Q: A tryptophan sits on a helix beside an exposed strand edge. What protein is this, and what are the starting sequences?

A: The target is 2-dehydro-3-deoxy-D-gluconate 5-dehydrogenase, and the design is a 64-residue minibinder. Every structure and change in binding here is computed, not measured.

Target: MTSIFGHDLVMPYSASKGGVVQLTKSLATAWAKDNIRVNSILPGWIETDLTEPLRTEESFRERYELISARIPHGRWGTPDDMAGTAVFLAASASDYVTGVSIPVDGGYVAF

Starting binder: LERLRRVKRRPRRDLPPRIARHIVRQVENLDRPQVRILDGGRLVIVVRRDKSGNINITFILFPQ

Backbone model:
Amino acid sequence: MTSIFGHDLVMPYSASKGGVVQLTKSLATAWAKDNIRVNSILPGWIETDLTEPLRTEESFRERYELISARIPHGRWGTPDDMAGTAVFLAASASDYVTGVSIPVDGGYVAF
Amino acid sequence: LERLRRVKRRPRRDLPPRIARHIVRQVENLDRPQVRILDGGRLVIVVRRDKSGNINITFILFPQ
């Protein structure tokens, strides 16, 4: 159980894409009258320490190339690619945006 | 020796702090956000209260 600004938030024990999408919608609608916006970002394949072995070890070369070929943008994302959308969702520029889940994945799931 | 140097290259439970710190750094001009990291680093929650008291919550769910 996580408390956020006096509101209790019970997160799933293990998050899933479908669970986060549904939670985003449910919280956004329930809390809109309290001036609380709720949105989510669904990153694609991102260059992080977690994915570093997949991107560098010879045993993963074919899998890395297969994944990379399926990204329409033509490259893996970076933490900076996530930050812009996070800033937008946290800023007044998005004051009328609530309840949406935004893929930031270079086109991966649209492909 | 080579194996010992590479053990810390693969992130475990502490992978998200670098990404979360990067995101926080980018939103600092919007008042300091609160960041929570759950599910072994797969779920990042960013909470921010603006100057008018409005709250925005962003879930960031990394793939497995």

The binder's third strand pairs with that edge, from target Asn35 to Ile41, beside Trp31. Each step is compared with the template, the best design so far.

Q: Is the Lys51Ser variant predicted to bind less well than the template?

A: No, about as well. Neither lysine nor serine in this binder loop touches the target steadily, so the lost charge appears to matter little. The template stays.

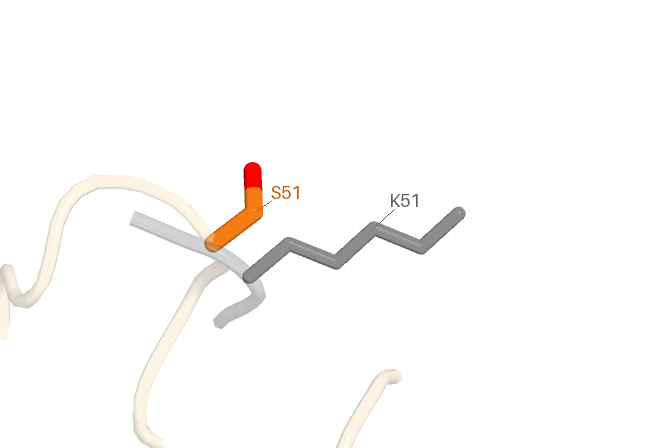
Lys51Ser, with no target residue near enough to draw; close-ups show old side chains in gray, new ones in orange and target residues in blue. Each close-up shows one of several predicted models, with close polar atoms joined by dashes; the text follows the consensus of the predictions, so the two can differ.

Q: What's the likely effect of Arg10Met + Pro11Tyr?

A: Likely a loss in binding. These first-helix positions, previously without steady contacts, now lie against target Trp31, and binder Arg6 forms a salt bridge with target Asp34. But the pose shifts, separating binder His22 and Gln26 from target Asp80 and Ala83. Neither substitution can be blamed individually, and both are dropped.

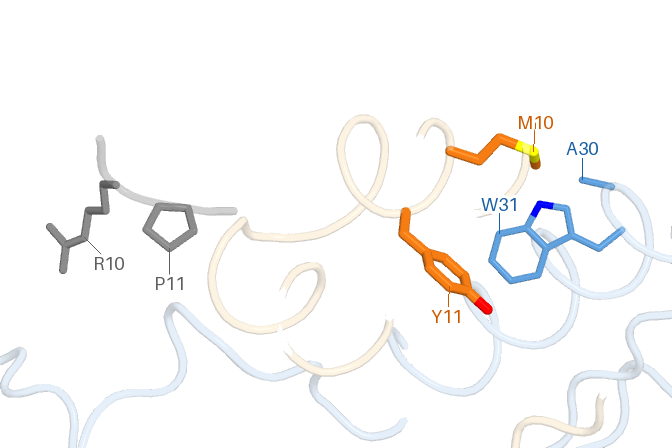
Arg10Met + Pro11Tyr near target Ala30 and Trp31, with the old binder laid onto the new pose.

Q: Is the Leu15Ile + Thr58Tyr variant predicted to bind more weakly or more strongly?

A: More weakly, most likely. In the template, the binder's loop residue Leu15 touches target Thr48, Asp49 and Leu50, while Thr58, on the third strand, meets target Ile41. The variant has no reliable pose, so its contacts cannot explain the loss. It is set aside.

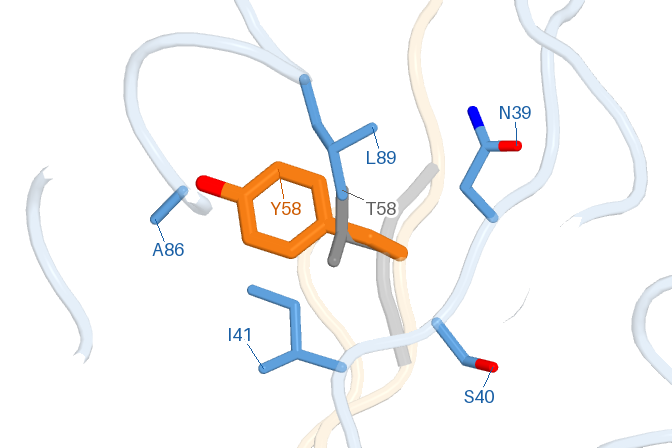
Thr58Tyr near target Asn39, Ile41, Ala86 and Leu89.

Q: Would Leu61Pro change predicted binding?

A: Essentially no. Binder Leu61 ends the third strand, touching target Ser16, Lys17 and Val20 and hydrogen-bonding to the Ile41 backbone. Proline, which has no amide hydrogen, loses that bond and rests against Val20 and Leu42 in a shifted pose. This end of the pairing seems forgiving, but leucine stays.

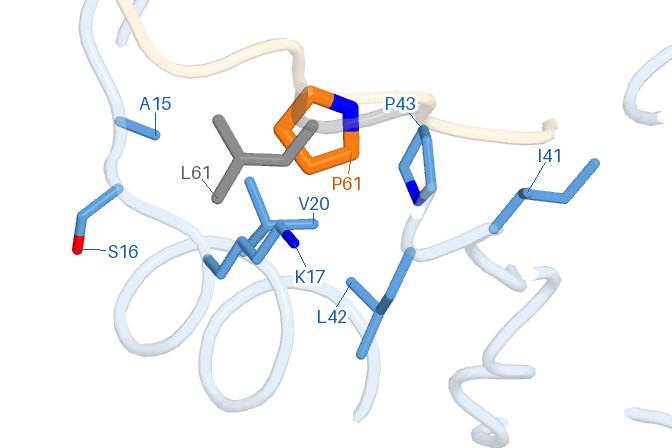
Leu61Pro among target Ser16, Val20, Ile41 and Leu42.

Q: Does Leu61Phe improve predicted binding, or is it a liability?

A: Neither; it's neutral. Phenylalanine keeps the backbone bond and the contacts with target Ser16 and Val20, but loses Lys17 as the pose shifts. Quite different nonpolar shapes apparently serve here, and the template is unchanged.

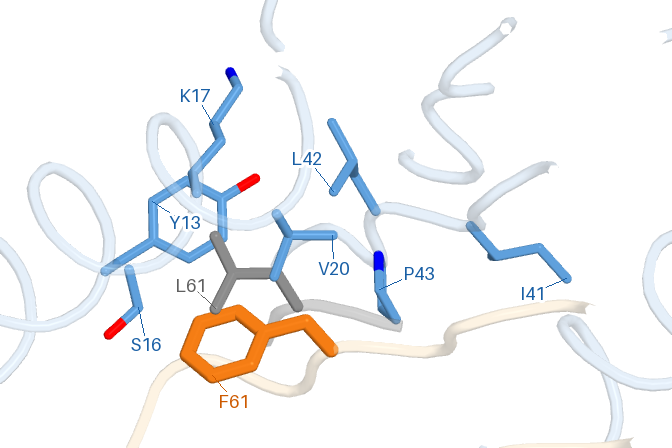
Leu61Phe beside target Ser16, Lys17, Val20 and Ile41.

Q: Is Phe59His expected to bind less well than the template?

A: Yes, less well. From the binder's third strand, Phe59 reaches a hydrophobic patch formed by target Leu9, Met11, Val20, Leu23, Leu27 and Val38. Histidine keeps the backbone bonds to Asn39 and Ile41, but in the shifted pose it packs only against Ser40. A smaller, more polar ring probably covers that patch poorly, so phenylalanine remains.

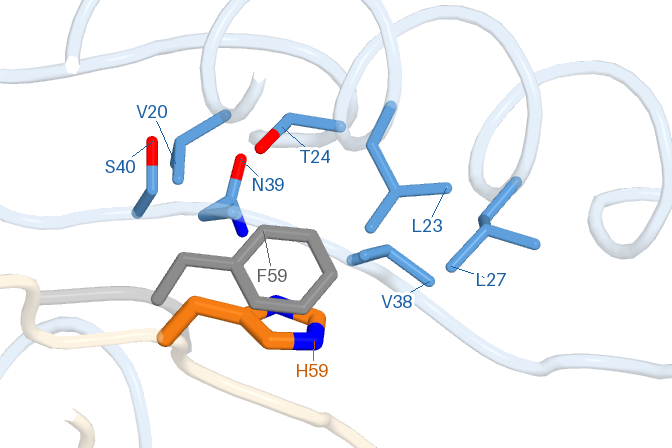
Phe59His facing target Val20, Leu23, Leu27, Val38 and Ser40.

Q: What's the likely effect of Leu15Ile alone?

A: Likely no real change, so it isn't adopted. The pose moves and isoleucine gives up leucine's contacts with target Thr48, Asp49 and Leu50, which suggests they contribute little. It also points to Thr58Tyr as the trouble in the earlier pair, perhaps through its bulk.

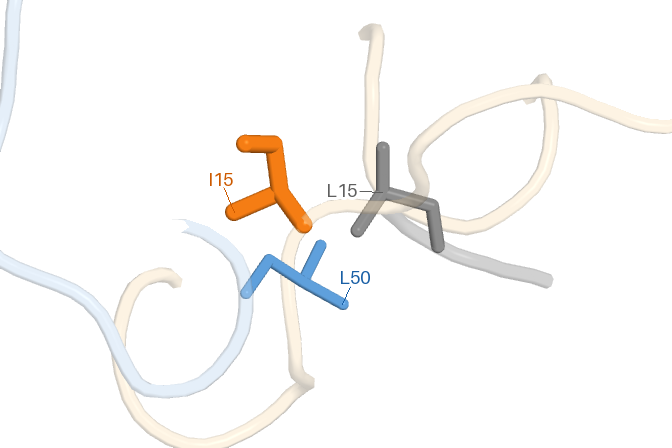
Leu15Ile near target Leu50, with the old binder laid onto the new pose.

Q: Would the Pro11Val + Lys51Ser variant be expected to bind more weakly or more strongly?

A: More strongly, most likely, and this becomes the template. Val11 leans on target Trp31, where proline had no steady contact, and Ser51 just grazes target Ser92. In a shifted pose, binder Val7 meets target Ile36 and binder Arg10 forms a salt bridge with target Asp34, while the Asp80 and Ala83 contacts go.

Since Lys51Ser alone is neutral, valine probably drives the gain, though it is never tried alone. Removing proline may help the helix settle. Touching Trp31 is evidently insufficient, because Arg10Met + Pro11Tyr does that too, but without an Arg10 to pair with Asp34.

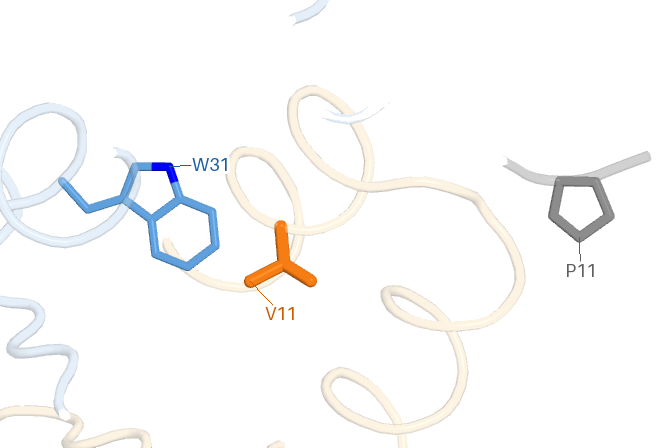
Pro11Val beside target Trp31, with the old binder laid onto the new pose.

Q: Would Asp39Asn make the modelled binding any different?

A: Essentially no. The binder's loop aspartate only brushes target Leu9 and Val10, and asparagine has no steady partner. Elsewhere, binder Asn56 trades a hydrogen bond to the target's Ala90 backbone for bonds to its Asn39 and Leu89. The charge looks unimportant, and the template stands.

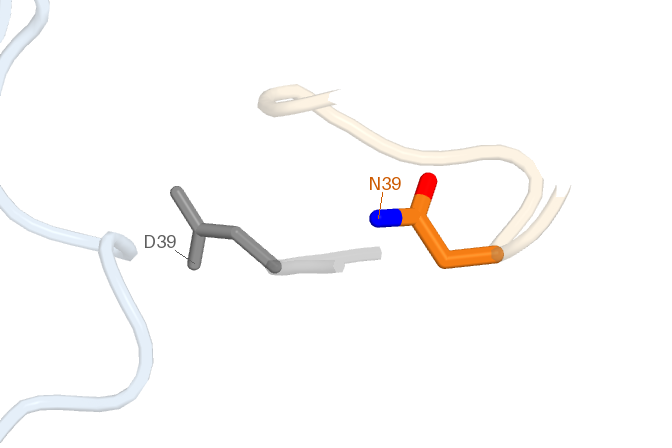
Asp39Asn, with the old binder laid onto the new pose and no target residue near enough to draw.

Q: Does Phe59Trp help or hurt in the predictions?

A: It hurts, and is dropped. In this template, binder Phe59 touches target Leu23, Leu27, Val38 and Ser40. Tryptophan preserves the backbone bonds and most of that packing but loses Leu27. With histidine also worse, the patch seems to need a particular nonpolar shape, beyond just an aromatic ring.

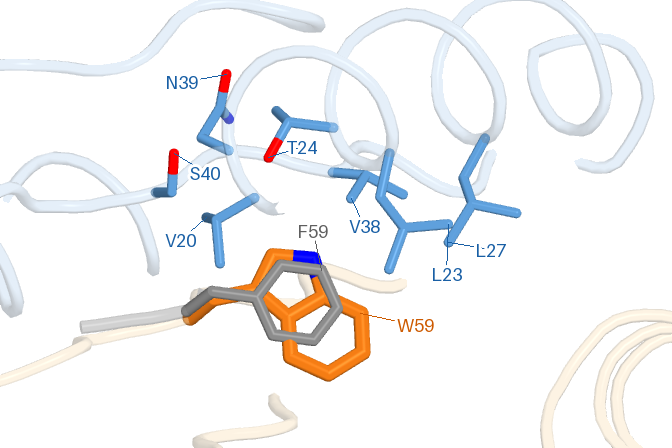
Phe59Trp facing target Leu23, Leu27, Val38 and Ser40.

Q: Is Phe59Asn predicted to bind less well than the template?

A: Yes, far less well, and no dependable pose emerges. A short polar amide presumably cannot replace phenylalanine against the target's leucines and valine. The binder keeps Phe59.

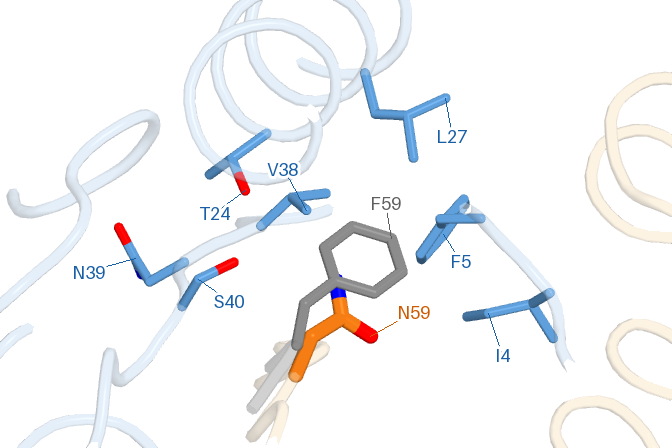
Phe59Asn near target Leu27, Val38, Asn39 and Ser40.

Q: What's the likely effect of Ile57Phe?

A: Likely a loss, so isoleucine stays. Binder Ile57 sits mid-strand against target Trp31 and Ile36, with backbone bonds to Arg37 and Asn39. Phenylalanine keeps all this and adds Val38, while binder Asp50 leaves target Ala91 and Ser92. The contacts don't clearly explain the loss; the ring may fit less comfortably than a branched, strand-favoring side chain.

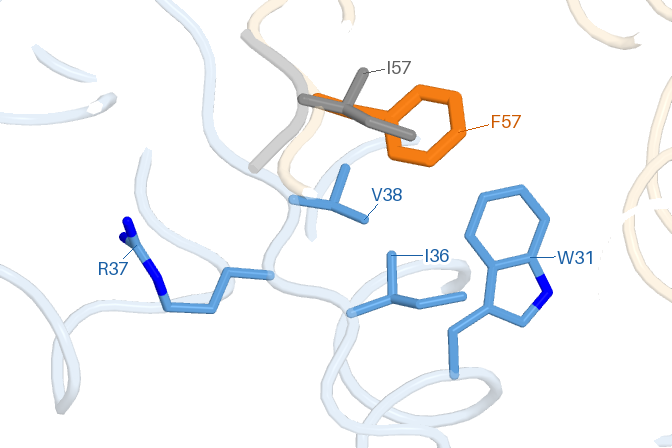
Ile57Phe among target Trp31, Ile36, Arg37 and Val38.

Q: Is the Asn56Tyr variant predicted to bind more weakly or more strongly?

A: More strongly, most likely, and it is carried forward. On the strand's opposite face, binder Asn56 touches target Arg37 and Ala90 and hydrogen-bonds to the Ala90 backbone. Tyrosine gives up that bond but extends the packing to Leu89, Ala91 and Ser92, so its broad ring probably covers this surface better.

Binder Arg48 now bonds to the Ala90 backbone, and binder Asn54 to Arg37. Binder Asp50 also moves away from target Asp95, which may ease repulsion between like charges.

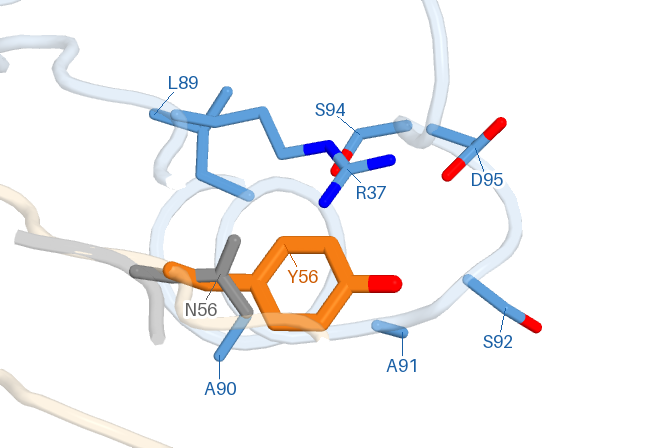
Asn56Tyr beside target Arg37, Leu89, Ala90, Ala91, Ser92 and Asp95.

Q: Would Ser52Arg alter predicted binding?

A: Essentially no. Serine in this binder loop has no steady contact, and arginine merely skims target Asn35. The added charge finds no acidic partner and is not kept.

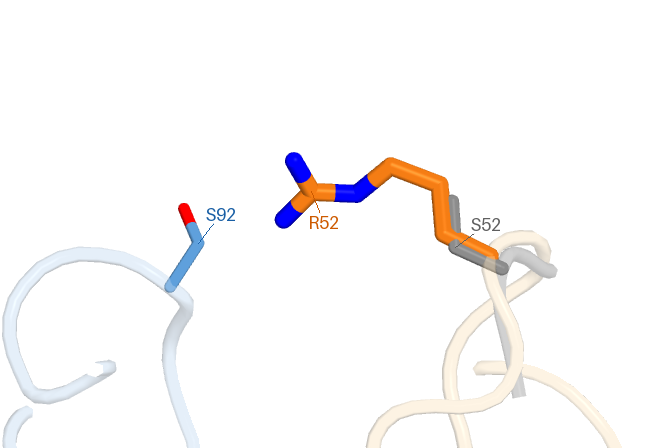
Ser52Arg near target Ser92.

Q: Is Ile57Ser an improvement or a liability?

A: A severe liability in the predictions, with no trustworthy pose, so it is discarded. Serine is probably too small and polar to take over isoleucine's packing against target Trp31 and Ile36. Together with the phenylalanine result, this suggests the position needs a medium-sized hydrophobic side chain.

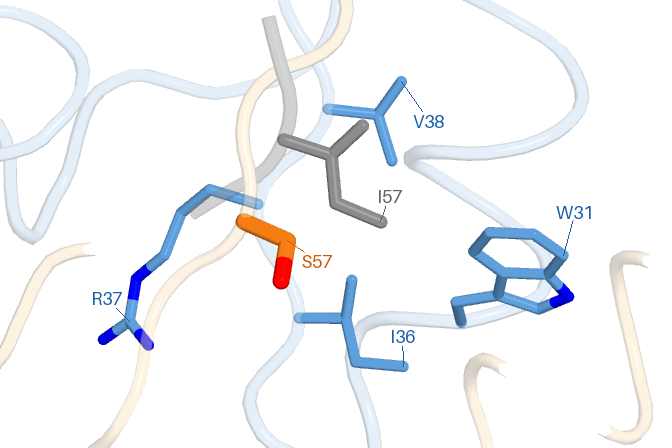
Ile57Ser near target Trp31, Ile36, Arg37 and Val38, with the variant laid onto the earlier design's pose.

Q: Is Arg3His expected to bind less well than the template?

A: No, better, and it becomes the template. Near the start of the binder's first helix, Arg3 hardly reaches target Asn35, whereas histidine hydrogen-bonds to the target's Asp34 backbone. Binder Asn54 gains a bond to Asn35, though binder Arg10 loses one to the target's Ala30 backbone. The shorter side chain may suit this close approach to the loop.

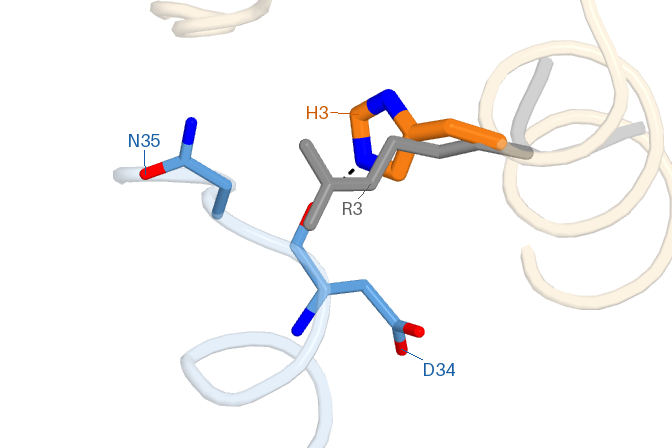
Arg3His beside target Asp34 and Asn35.

Q: What's the likely effect of Tyr56Asn + Thr58Ile?

A: Likely a loss, and the template stays. Binder Ile58 keeps threonine's contact with target Ile41 and adds Ala86, Leu89 and Ala90. Asn56 bonds to Arg37 and the Ala90 backbone, but surrenders tyrosine's packing on Leu89, Ala91 and Ser92 and its hydrogen bond to Asp95. The bonds from binder Arg48 and Asn54 also disappear. Losing tyrosine is the plausible cause, given its earlier gain; isoleucine's own effect is unknown.

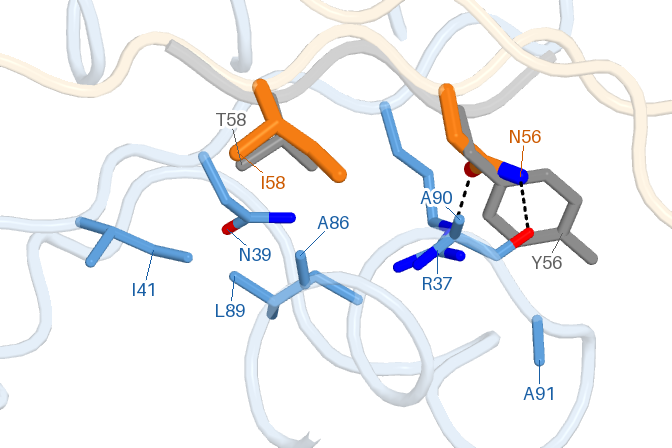
Tyr56Asn + Thr58Ile near target Arg37, Ile41, Ala86, Leu89 and Ala90.

Q: Which design is best overall?

A: The one carrying Arg3His + Pro11Val + Lys51Ser + Asn56Tyr. It is predicted to bind far better than the starting design, with a confidently modelled interface.

Final binder: LEHLRRVKRRVRRDLPPRIARHIVRQVENLDRPQVRILDGGRLVIVVRRDSSGNIYITFILFPQ

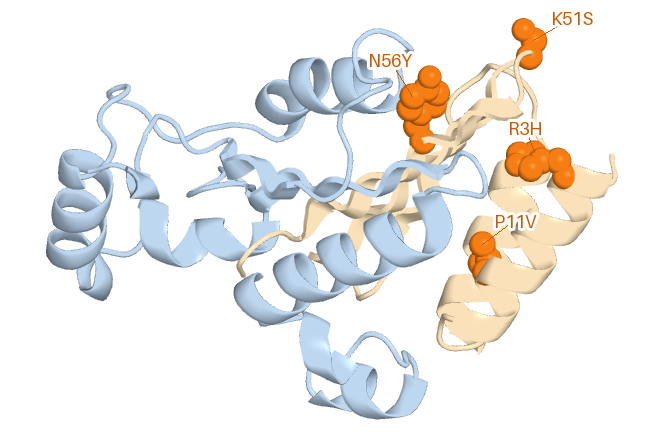
The final complex, with the target in pale blue, the binder in pale orange and side chains that differ from the start as orange spheres.

Q: What does this target want from a binder?

A: The predictions favor a strand paired with target Asn35 through Ile41, with well-fitted side chains on both faces. On one face, binder Ile57 supplies a branched hydrophobic group for Trp31 and Ile36, and Phe59 a nonpolar ring for Leu27 and Val38. On the other, binder Tyr56 spreads across Arg37 and Leu89 through Ser92, reaching Asp95.

They also favor a helix alongside: binder Val11 against target Trp31, Arg6 and Arg10 paired with Asp34, and His3 bonded to that residue's backbone. Binder positions 15, 39, 51, 52 and 61 tolerate the substitutions tried.

They disfavor small polar residues at binder positions 57 and 59 most of all. Larger rings there, histidine at 59, Arg10Met + Pro11Tyr and probably tyrosine at 58 are also best avoided.